The starting design was a nanobody against 8-oxo-dGTP diphosphatase from Maricaulis. Its CDR loops and part of its framework lay against a largely helical face of the enzyme. All structures and binding outcomes were computed by a model, not measured.

Target sequence: MELSETIEAIPQFGVCEAGTPYSVRPCAFGIAVNDGGHIALVRIARETYVNWDLPGGMIDPGESEAEALAREFCEETGWTVTPGALVARAEQFTITRTGERRRNQCGFFLCELGAMNGGKIEDDHELVWLDPHEALTRLRHPAAAWAVTQWLRMGRVCGSP

Starting nanobody: QVKLQESGGGLVQPGGSLRLSCASSVPISIFDLMGWYRQAPGKQRELVAGITDDGSTYYADSVKGRFTISRDDAKNTVFLQMNSLTTEDTAVYYCNAFRILPDELGHYWGQGTQVTVSS

Folding the sequences together gives this model.
Amino acid sequence: MELSETIEAIPQFGVCEAGTPYSVRPCAFGIAVNDGGHIALVRIARETYVNWDLPGGMIDPGESEAEALAREFCEETGWTVTPGALVARAEQFTITRTGERRRNQCGFFLCELGAMNGGKIEDDHELVWLDPHEALTRLRHPAAAWAVTQWLRMGRVCGSP
Amino acid sequence: QVKLQESGGGLVQPGGSLRLSCASSVPISIFDLMGWYRQAPGKQRELVAGITDDGSTYYADSVKGRFTISRDDAKNTVFLQMNSLTTEDTAVYYCNAFRILPDELGHYWGQGTQVTVSS
Repeated sequence: MELSETIEAIPQFGVCEAGTPYSVRPCAFGIAVNDGGHIALVRIARETYVNWDLPGGMIDPGESEAEALAREFCEETGWTVTPGALVARAEQFTITRTGERRRNQCGFFLCELGAMNGGKIEDDHELVWLDPHEALTRLRHPAAAWAVTQWLRMGRVCGSP
Repeated sequence: QVKLQESGGGLVQPGGSLRLSCASSVPISIFDLMGWYRQAPGKQRELVAGITDDGSTYYADSVKGRFTISRDDAKNTVFLQMNSLTTEDTAVYYCNAFRILPDELGHYWGQGTQVTVSS
């Protein structure tokens, strides 16, 4: 069995300073599509800036990727989802406002949209549905934008987004 | 250095047509998305039409059926055919190229070209 031949390099995004320690954070993010062909983004407004992210976040100890994604999606948007096929994996290096250096190890998954259940707890996260071409221009992190392009290539047919 | 040069703007009567061109100093195949934005006086800039490197297209609802984006990779050029123009289409139109780089999201802008729809 040639297992090494089936392992592809995971792309890395963001600035990684050599010799600097980074906290590793396993993360899962979702691409959920509504009936209009728009994908879910969360708009996160702060006093001095606005960020746009795919729904998702860090995987807690003891959670699977699917469990973490479903939990985070609901907490951020109030919608339930069923995570499905993996779209892509990438790493995203970030630095928080307080200087914490993070190596986010991200899985990006298709999500089947369920129902609103009132489970939203992230008051500063606004769910916005955008055409994926517009979403590309808004997303904060290159890893997420790249994952959306990978999804668009997977679904490409003549005349579709 | 990426340079984008728009052309084809001008004055046109309602119901008329214009074709905008955006020539790139580099192969347009390197961009993940190219498109046209517009900014009318007193309004925010909006994405009007976009096209990916593999040909997927986007149109804002206000222009669907009237505008067509296309690309010619051999000429390093993206076009916007604008038909059935109305005064609401009056704006500066900007070409944009978007590229996902490992350490940043790259946006490259043209200088803009004025489109004025007036009788």

Numbering is sequential along each chain, not by an antibody scheme. Residues in three-letter form are the target's unless marked otherwise, and all replacements were in the binder. CDR1 touched His133, CDR2 reached His133, Arg153 and Arg156, and CDR3 covered Leu136, Thr137, Pro142, Ala145, Trp146 and Gly14. Each variant was built on and compared with the reference, the best design so far.

## Variant 1: positions 33 and 53

The replacements were leucine 33 to aspartate and aspartate 53 to glycine. The leucine had rested on His133, and the aspartate had formed a salt bridge with Arg153. The pair was predicted to be a large setback. Both positions lost nearly all contact, so the cost probably reflected lost packing, lost charge pairing or both.

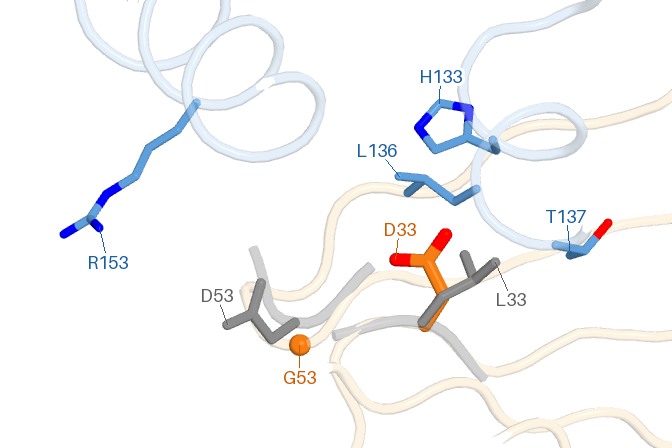
Leucine 33 to aspartate and aspartate 53 to glycine near His133 and Arg153, with old side chains gray, new ones orange and target residues blue. Dashes in these pictures mark polar contacts in a single prediction; the text counts only contacts that most of the models share.

## Variant 2: positions 56, 103, 104 and 107

This variant changed serine 56 to asparagine, aspartate 103 to glutamate, glutamate 104 to glycine and histidine 107 to phenylalanine. The serine had hydrogen-bonded to His133 and touched Arg156, the histidine had met Thr137, and the acids had only grazed the target. It was dropped, with far worse predicted binding. The asparagine lacked the His133 bond, while the phenylalanine still met Thr137. No single cause could be isolated.

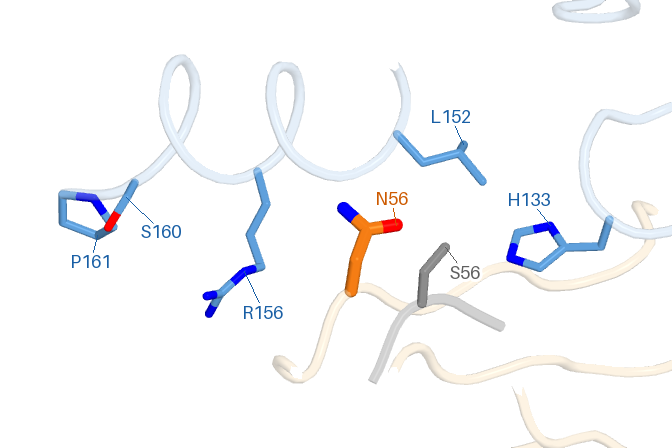
Serine 56 to asparagine, with His133, Leu152 and Arg156.

## Variant 3: positions 33, 56, 98 and 103

Leucine 33 to alanine and phenylalanine 98 to isoleucine altered the residues lying on His133 and Leu136, alongside serine 56 to asparagine and aspartate 103 to glutamate. This binder was predicted to engage less tightly than the reference. The asparagine bonded to the Leu152 backbone and the isoleucine covered Leu136 and Thr137, but the alanine scarcely reached His133, a plausible source of the loss.

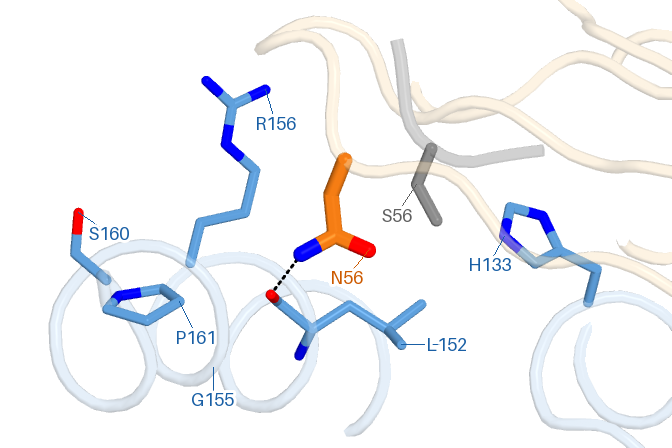
Serine 56 to asparagine, with His133, Leu152 and Arg156.

## Variant 4: positions 33 and 98

The same neighbors of His133 and Leu136 were changed, leucine 33 to methionine and phenylalanine 98 to leucine. The model indicated a setback. The methionine touched both target residues and the new leucine kept Leu136, so the contacts did not explain the result.

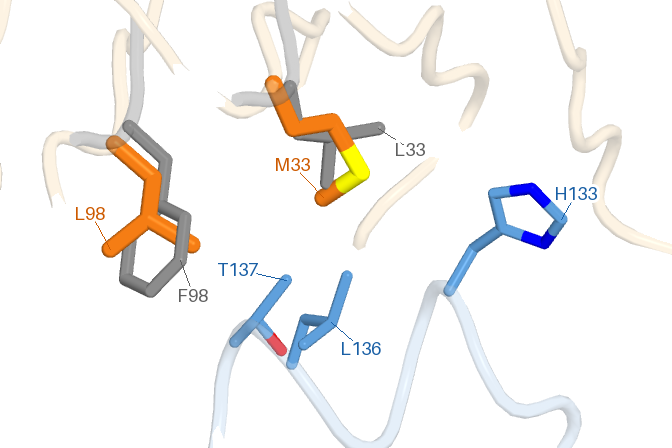
Leucine 33 to methionine and phenylalanine 98 to leucine, with His133, Leu136 and Thr137.

## Variant 5: positions 33 and 98

Over that same patch, leucine 33 to alanine accompanied phenylalanine 98 to leucine. The variant was discarded, as predicted binding was far worse. The alanine merely brushed Leu136. Only position 33 differed from variant 4, suggesting that a methyl group was too small to cover His133.

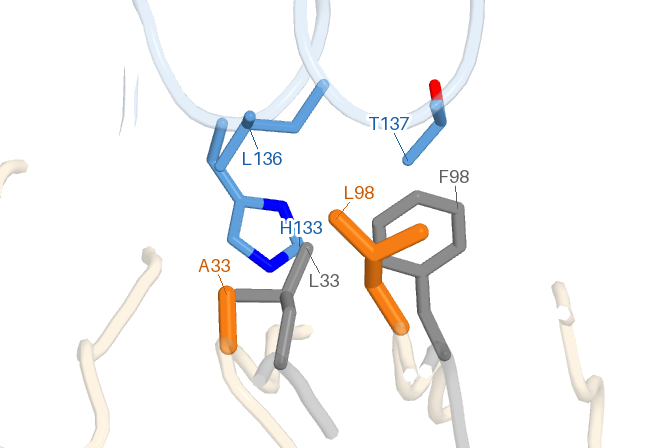
Phenylalanine 98 to leucine and leucine 33 to alanine, with His133, Leu136 and Thr137.

## Variant 6: positions 33 and 102

The replacements were leucine 33 to valine, beside His133, and proline 102 to valine, where the backbone had hydrogen-bonded to that of Gly14. This binder was predicted to engage more tightly and became the reference. The pose shifted, with the Gly14 bond intact and binder Val33 touching His133 and Thr149. Binder Tyr37 gained a hydrogen bond to Asp131, and binder Asp32 a salt bridge to Arg153. Either valine may have allowed the better seating.

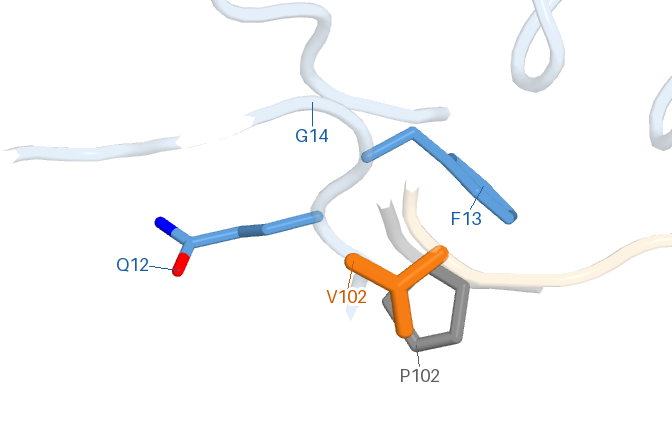
Proline 102 to valine, with Gln12, Phe13 and Gly14.

## Variant 7: positions 32 and 103

Aspartate 32 to asparagine altered a salt-bridge partner of Arg153, and aspartate 103 to tyrosine a residue lying on Gly14 and Val15. The pair was a predicted improvement and was carried forward. The asparagine settled on Thr149, and the tyrosine kept the loop contacts. Binder Asp54 now paired with Arg153, perhaps making the acid at 32 dispensable, and binder Val33 added Leu136 and Leu152.

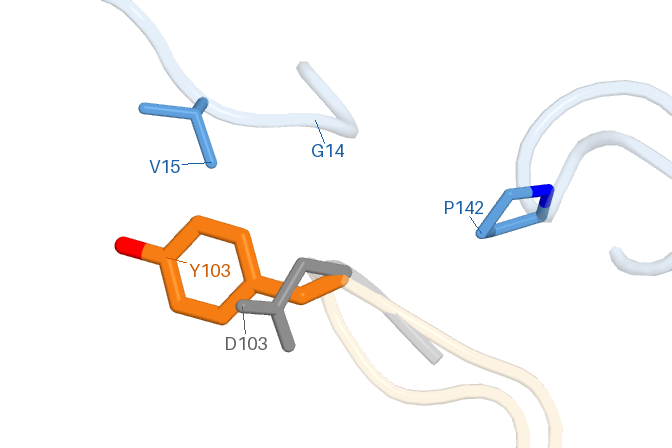
Aspartate 103 to tyrosine, with Gly14, Val15 and Pro142.

## Variant 8: positions 35, 54, 98 and 105

This variant changed glycine 35 to threonine, aspartate 54 to glutamate, phenylalanine 98 to threonine and leucine 105 to isoleucine. The glycine had grazed His133 and the aspartate had paired with Arg153. The phenylalanine had covered His133, Leu136 and Thr137, and the leucine Leu139, Pro142 and Ala145. It was dropped for far worse predicted binding. The salt bridge survived, but position 98 lost almost all contact and 105 lost Leu139, suggesting inadequate nonpolar cover.

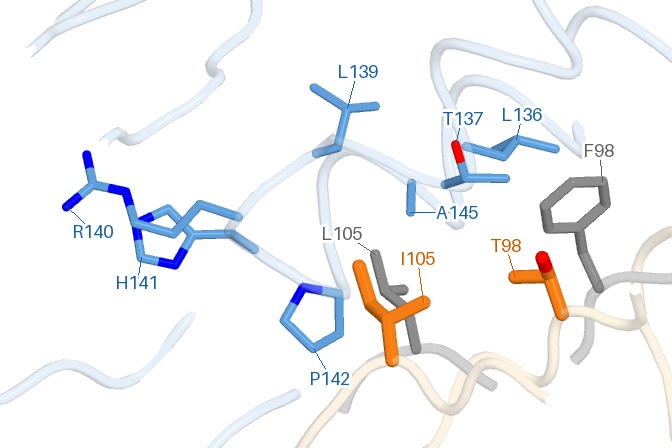
Leucine 105 to isoleucine and phenylalanine 98 to threonine, with Leu136, Thr137, Leu139 and Pro142.

## Variant 9: positions 52, 54, 58 and 105

The replacements were threonine 52 to isoleucine, aspartate 54 to methionine, tyrosine 58 to phenylalanine and leucine 105 to alanine. The first two residues had contacted Arg153, the tyrosine had hydrogen-bonded to His133, and the leucine had lain on Leu139, Pro142 and Ala145. This binder was predicted to engage far less tightly. The pose moved, the salt bridge at 54 and hydrogen bond at 58 vanished, and the alanine kept only Pro142. Each loss probably contributed.

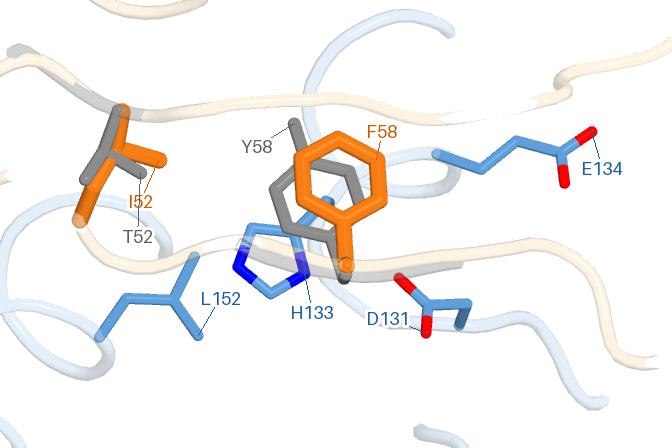
Tyrosine 58 to phenylalanine and threonine 52 to isoleucine near His133 and Leu152, with the old binder laid onto the new pose.

## Variant 10: positions 56, 100, 101 and 102

Serine 56 to isoleucine was combined with isoleucine 100 to asparagine, leucine 101 to methionine and valine 102 to glutamine. The serine had bonded to the Arg153 backbone and the valine to Gly14, while the leucine had made little contact. The isoleucine had nestled among Phe13, Pro142, Ala145, Trp146 and Thr149. The set was a large predicted setback. No reliable pose emerged, possibly because a polar amide suited that mostly nonpolar patch poorly.

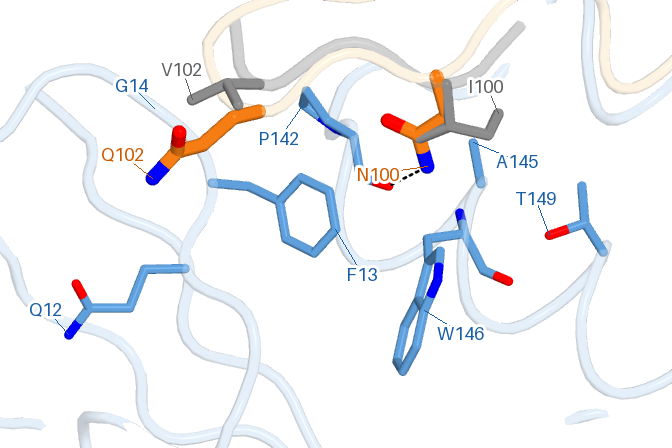
Isoleucine 100 to asparagine and valine 102 to glutamine, with Phe13, Gly14, Pro142 and Trp146.

## Variant 11: positions 105 and 107

Leucine 105 to glutamine and histidine 107 to phenylalanine altered the residues over Leu139, Pro142, Ala145 and Thr137. The prediction showed neither gain nor loss, and the reference stood. The glutamine hydrogen-bonded to the Leu139 backbone and the phenylalanine kept Thr137. Reduced packing by binder Val33 may have offset the new bond.

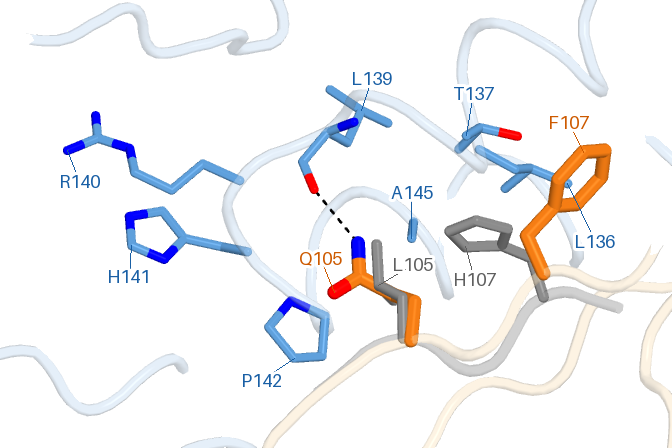
Leucine 105 to glutamine and histidine 107 to phenylalanine, with Thr137, Leu139, Pro142 and Ala145.

## Variant 12: positions 56 and 101

The replacements were serine 56 to asparagine, at the Arg153 backbone bond, and leucine 101 to isoleucine, loosely near Phe13 and Pro142. This binder was predicted to engage less tightly. The asparagine bonded to the Leu152 backbone instead, and position 101 stayed peripheral. The cost may have been indirect, since binder Val33 lost Leu152 and binder Leu105 lost Leu139.

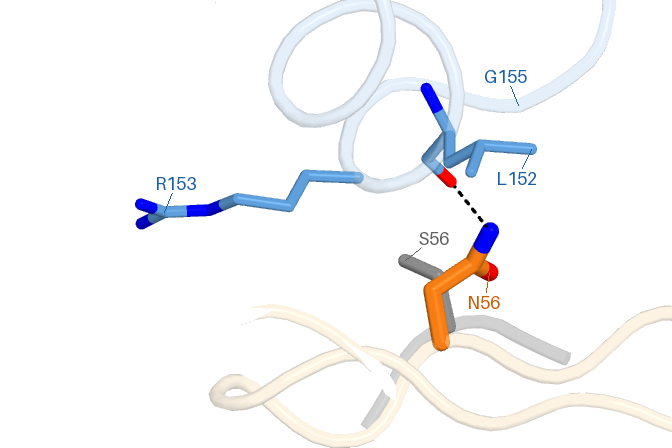
Serine 56 to asparagine, with Leu152, Arg153 and Gly155.

## Variant 13: positions 33 and 100

Valine 33 to methionine was paired with isoleucine 100 to histidine. The valine had touched His133, Leu136, Thr149 and Leu152, and the isoleucine the patch around Trp146. The model indicated a large setback. It found no dependable pose, perhaps because these enclosed sites could not accept a longer chain or a polar ring.

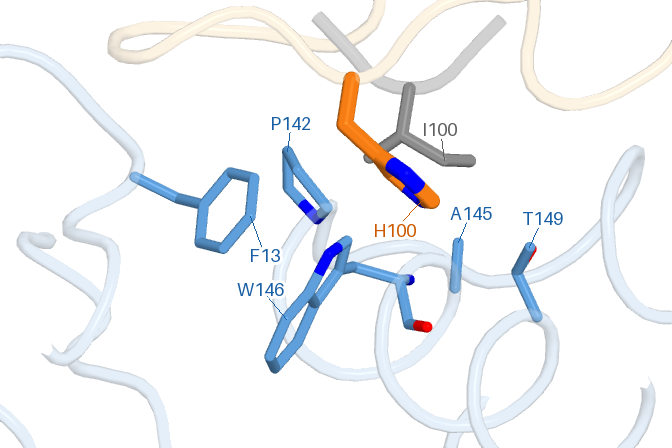
Isoleucine 100 to histidine, with Phe13, Pro142, Ala145, Trp146 and Thr149.

## Variant 14: positions 56, 98, 105 and 107

This variant changed serine 56 to asparagine, phenylalanine 98 to isoleucine, leucine 105 to glutamine and histidine 107 to phenylalanine. The serine had bonded to the Arg153 backbone, and the others had covered the stretch from His133 to Ala145. It was kept as the new reference, with better predicted binding. The asparagine hydrogen-bonded to Arg156 and the Leu152 backbone, and the glutamine to the Leu136 and Leu139 backbones. The isoleucine retained His133 and Leu136, and the phenylalanine Thr137. All had appeared in unimproved variants, so the benefit probably depended on the combination.

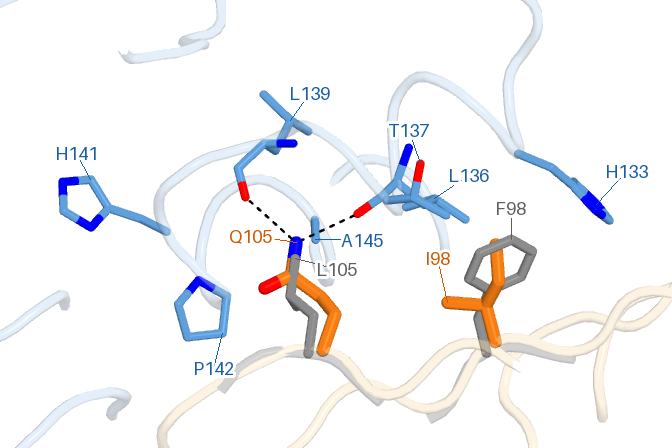
Leucine 105 to glutamine and phenylalanine 98 to isoleucine, with His133, Leu136, Leu139 and Ala145.

## Variant 15: positions 57 and 103

The replacements were threonine 57 to leucine, barely within reach of Arg156, and tyrosine 103 to phenylalanine, on Gly14 and Val15. This binder was predicted to engage far less tightly. The leucine made no lasting contact, the phenylalanine kept the tyrosine's contacts, and binder Asn56 lost Arg153. CDR2 may have been disturbed, but the contacts hardly explained so large a decline.

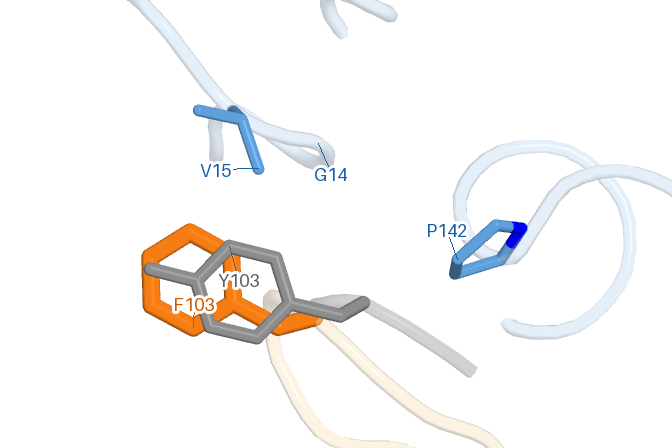
Tyrosine 103 to phenylalanine, with Gly14, Val15 and Pro142.

## Variant 16: positions 102 and 103

Valine 102 to proline and tyrosine 103 to aspartate restored the starting residues where the binder met Phe13, Gly14 and Val15. The pair was a predicted wash and was not adopted. Side-chain packing thinned, but the Gly14 backbone bond remained. This hinted that the gains in variants 6 and 7 owed more to positions 33 and 32, although the background had since changed.

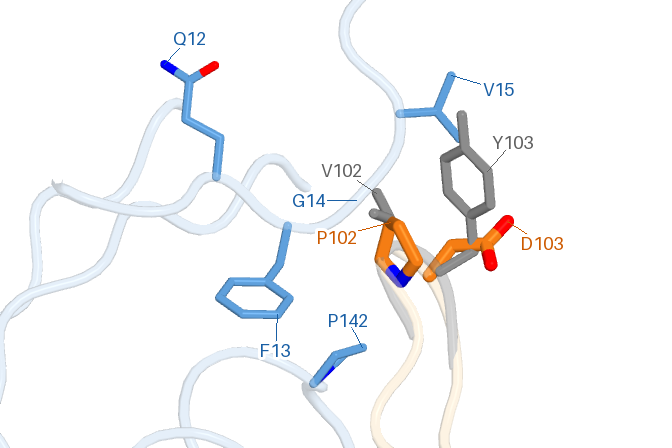
Valine 102 to proline and tyrosine 103 to aspartate, with Phe13, Gly14 and Val15.

## Variant 17: positions 58 and 101

Tyrosine 58 to methionine accompanied leucine 101 to valine. The tyrosine had hydrogen-bonded to His133 and rested on it, Leu152 and Pro161, while the leucine had only brushed the target. The variant was dropped, with far worse predicted binding. The methionine kept only Leu152, the valine stayed peripheral, and binder Arg45 lost its salt bridge to Glu134. Loss of the tyrosine's ring and hydroxyl was the likeliest cause.

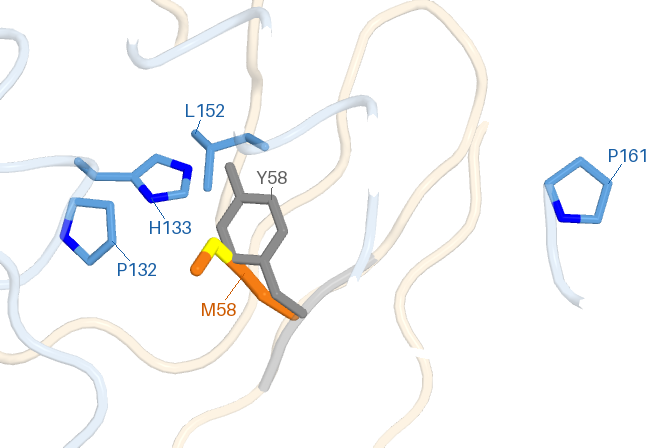
Tyrosine 58 to methionine, with His133, Leu152 and Pro161.

## The final design and the target's preferences

Variant 14 was the best overall, with a confidently modelled interface and far better predicted binding than the start. It carried the replacements from variants 6, 7 and 14.

Final nanobody: QVKLQESGGGLVQPGGSLRLSCASSVPISIFNVMGWYRQAPGKQRELVAGITDDGNTYYADSVKGRFTISRDDAKNTVFLQMNSLTTEDTAVYYCNAIRILVYEQGFYWGQGTQVTVSS

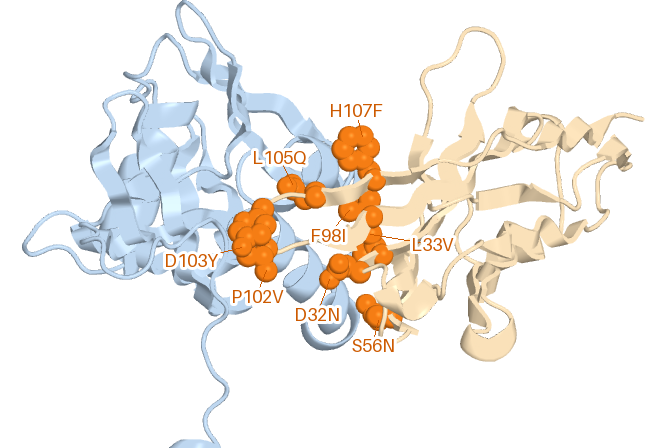
The final complex, with the target pale blue, the binder pale orange and side chains that differ from the start as orange spheres.

The predictions favored compact, branched nonpolar side chains at the center: binder Val33 and Ile98 over His133 and Leu136, and binder Ile100 against Pro142, Ala145, Trp146 and Thr149. Around these they favored polar partners, namely binder Asp53 and Asp54 for Arg153, and binder Tyr58 for His133. In the framework, binder Tyr37 met Asp131 and binder Arg45 met Glu134. Amides at binder positions 56 and 105 reached the target backbone, though they helped only in combination. Binder position 102 kept its backbone bond to Gly14 as either proline or valine.

The predictions disfavored variants with alanine, aspartate or methionine at binder position 33, threonine or leucine at 98, or a polar residue at 100. They also disfavored those that removed the acid at 53 or 54 or the tyrosine at 58. Every variant carried several replacements, so these single-position preferences remained inferences.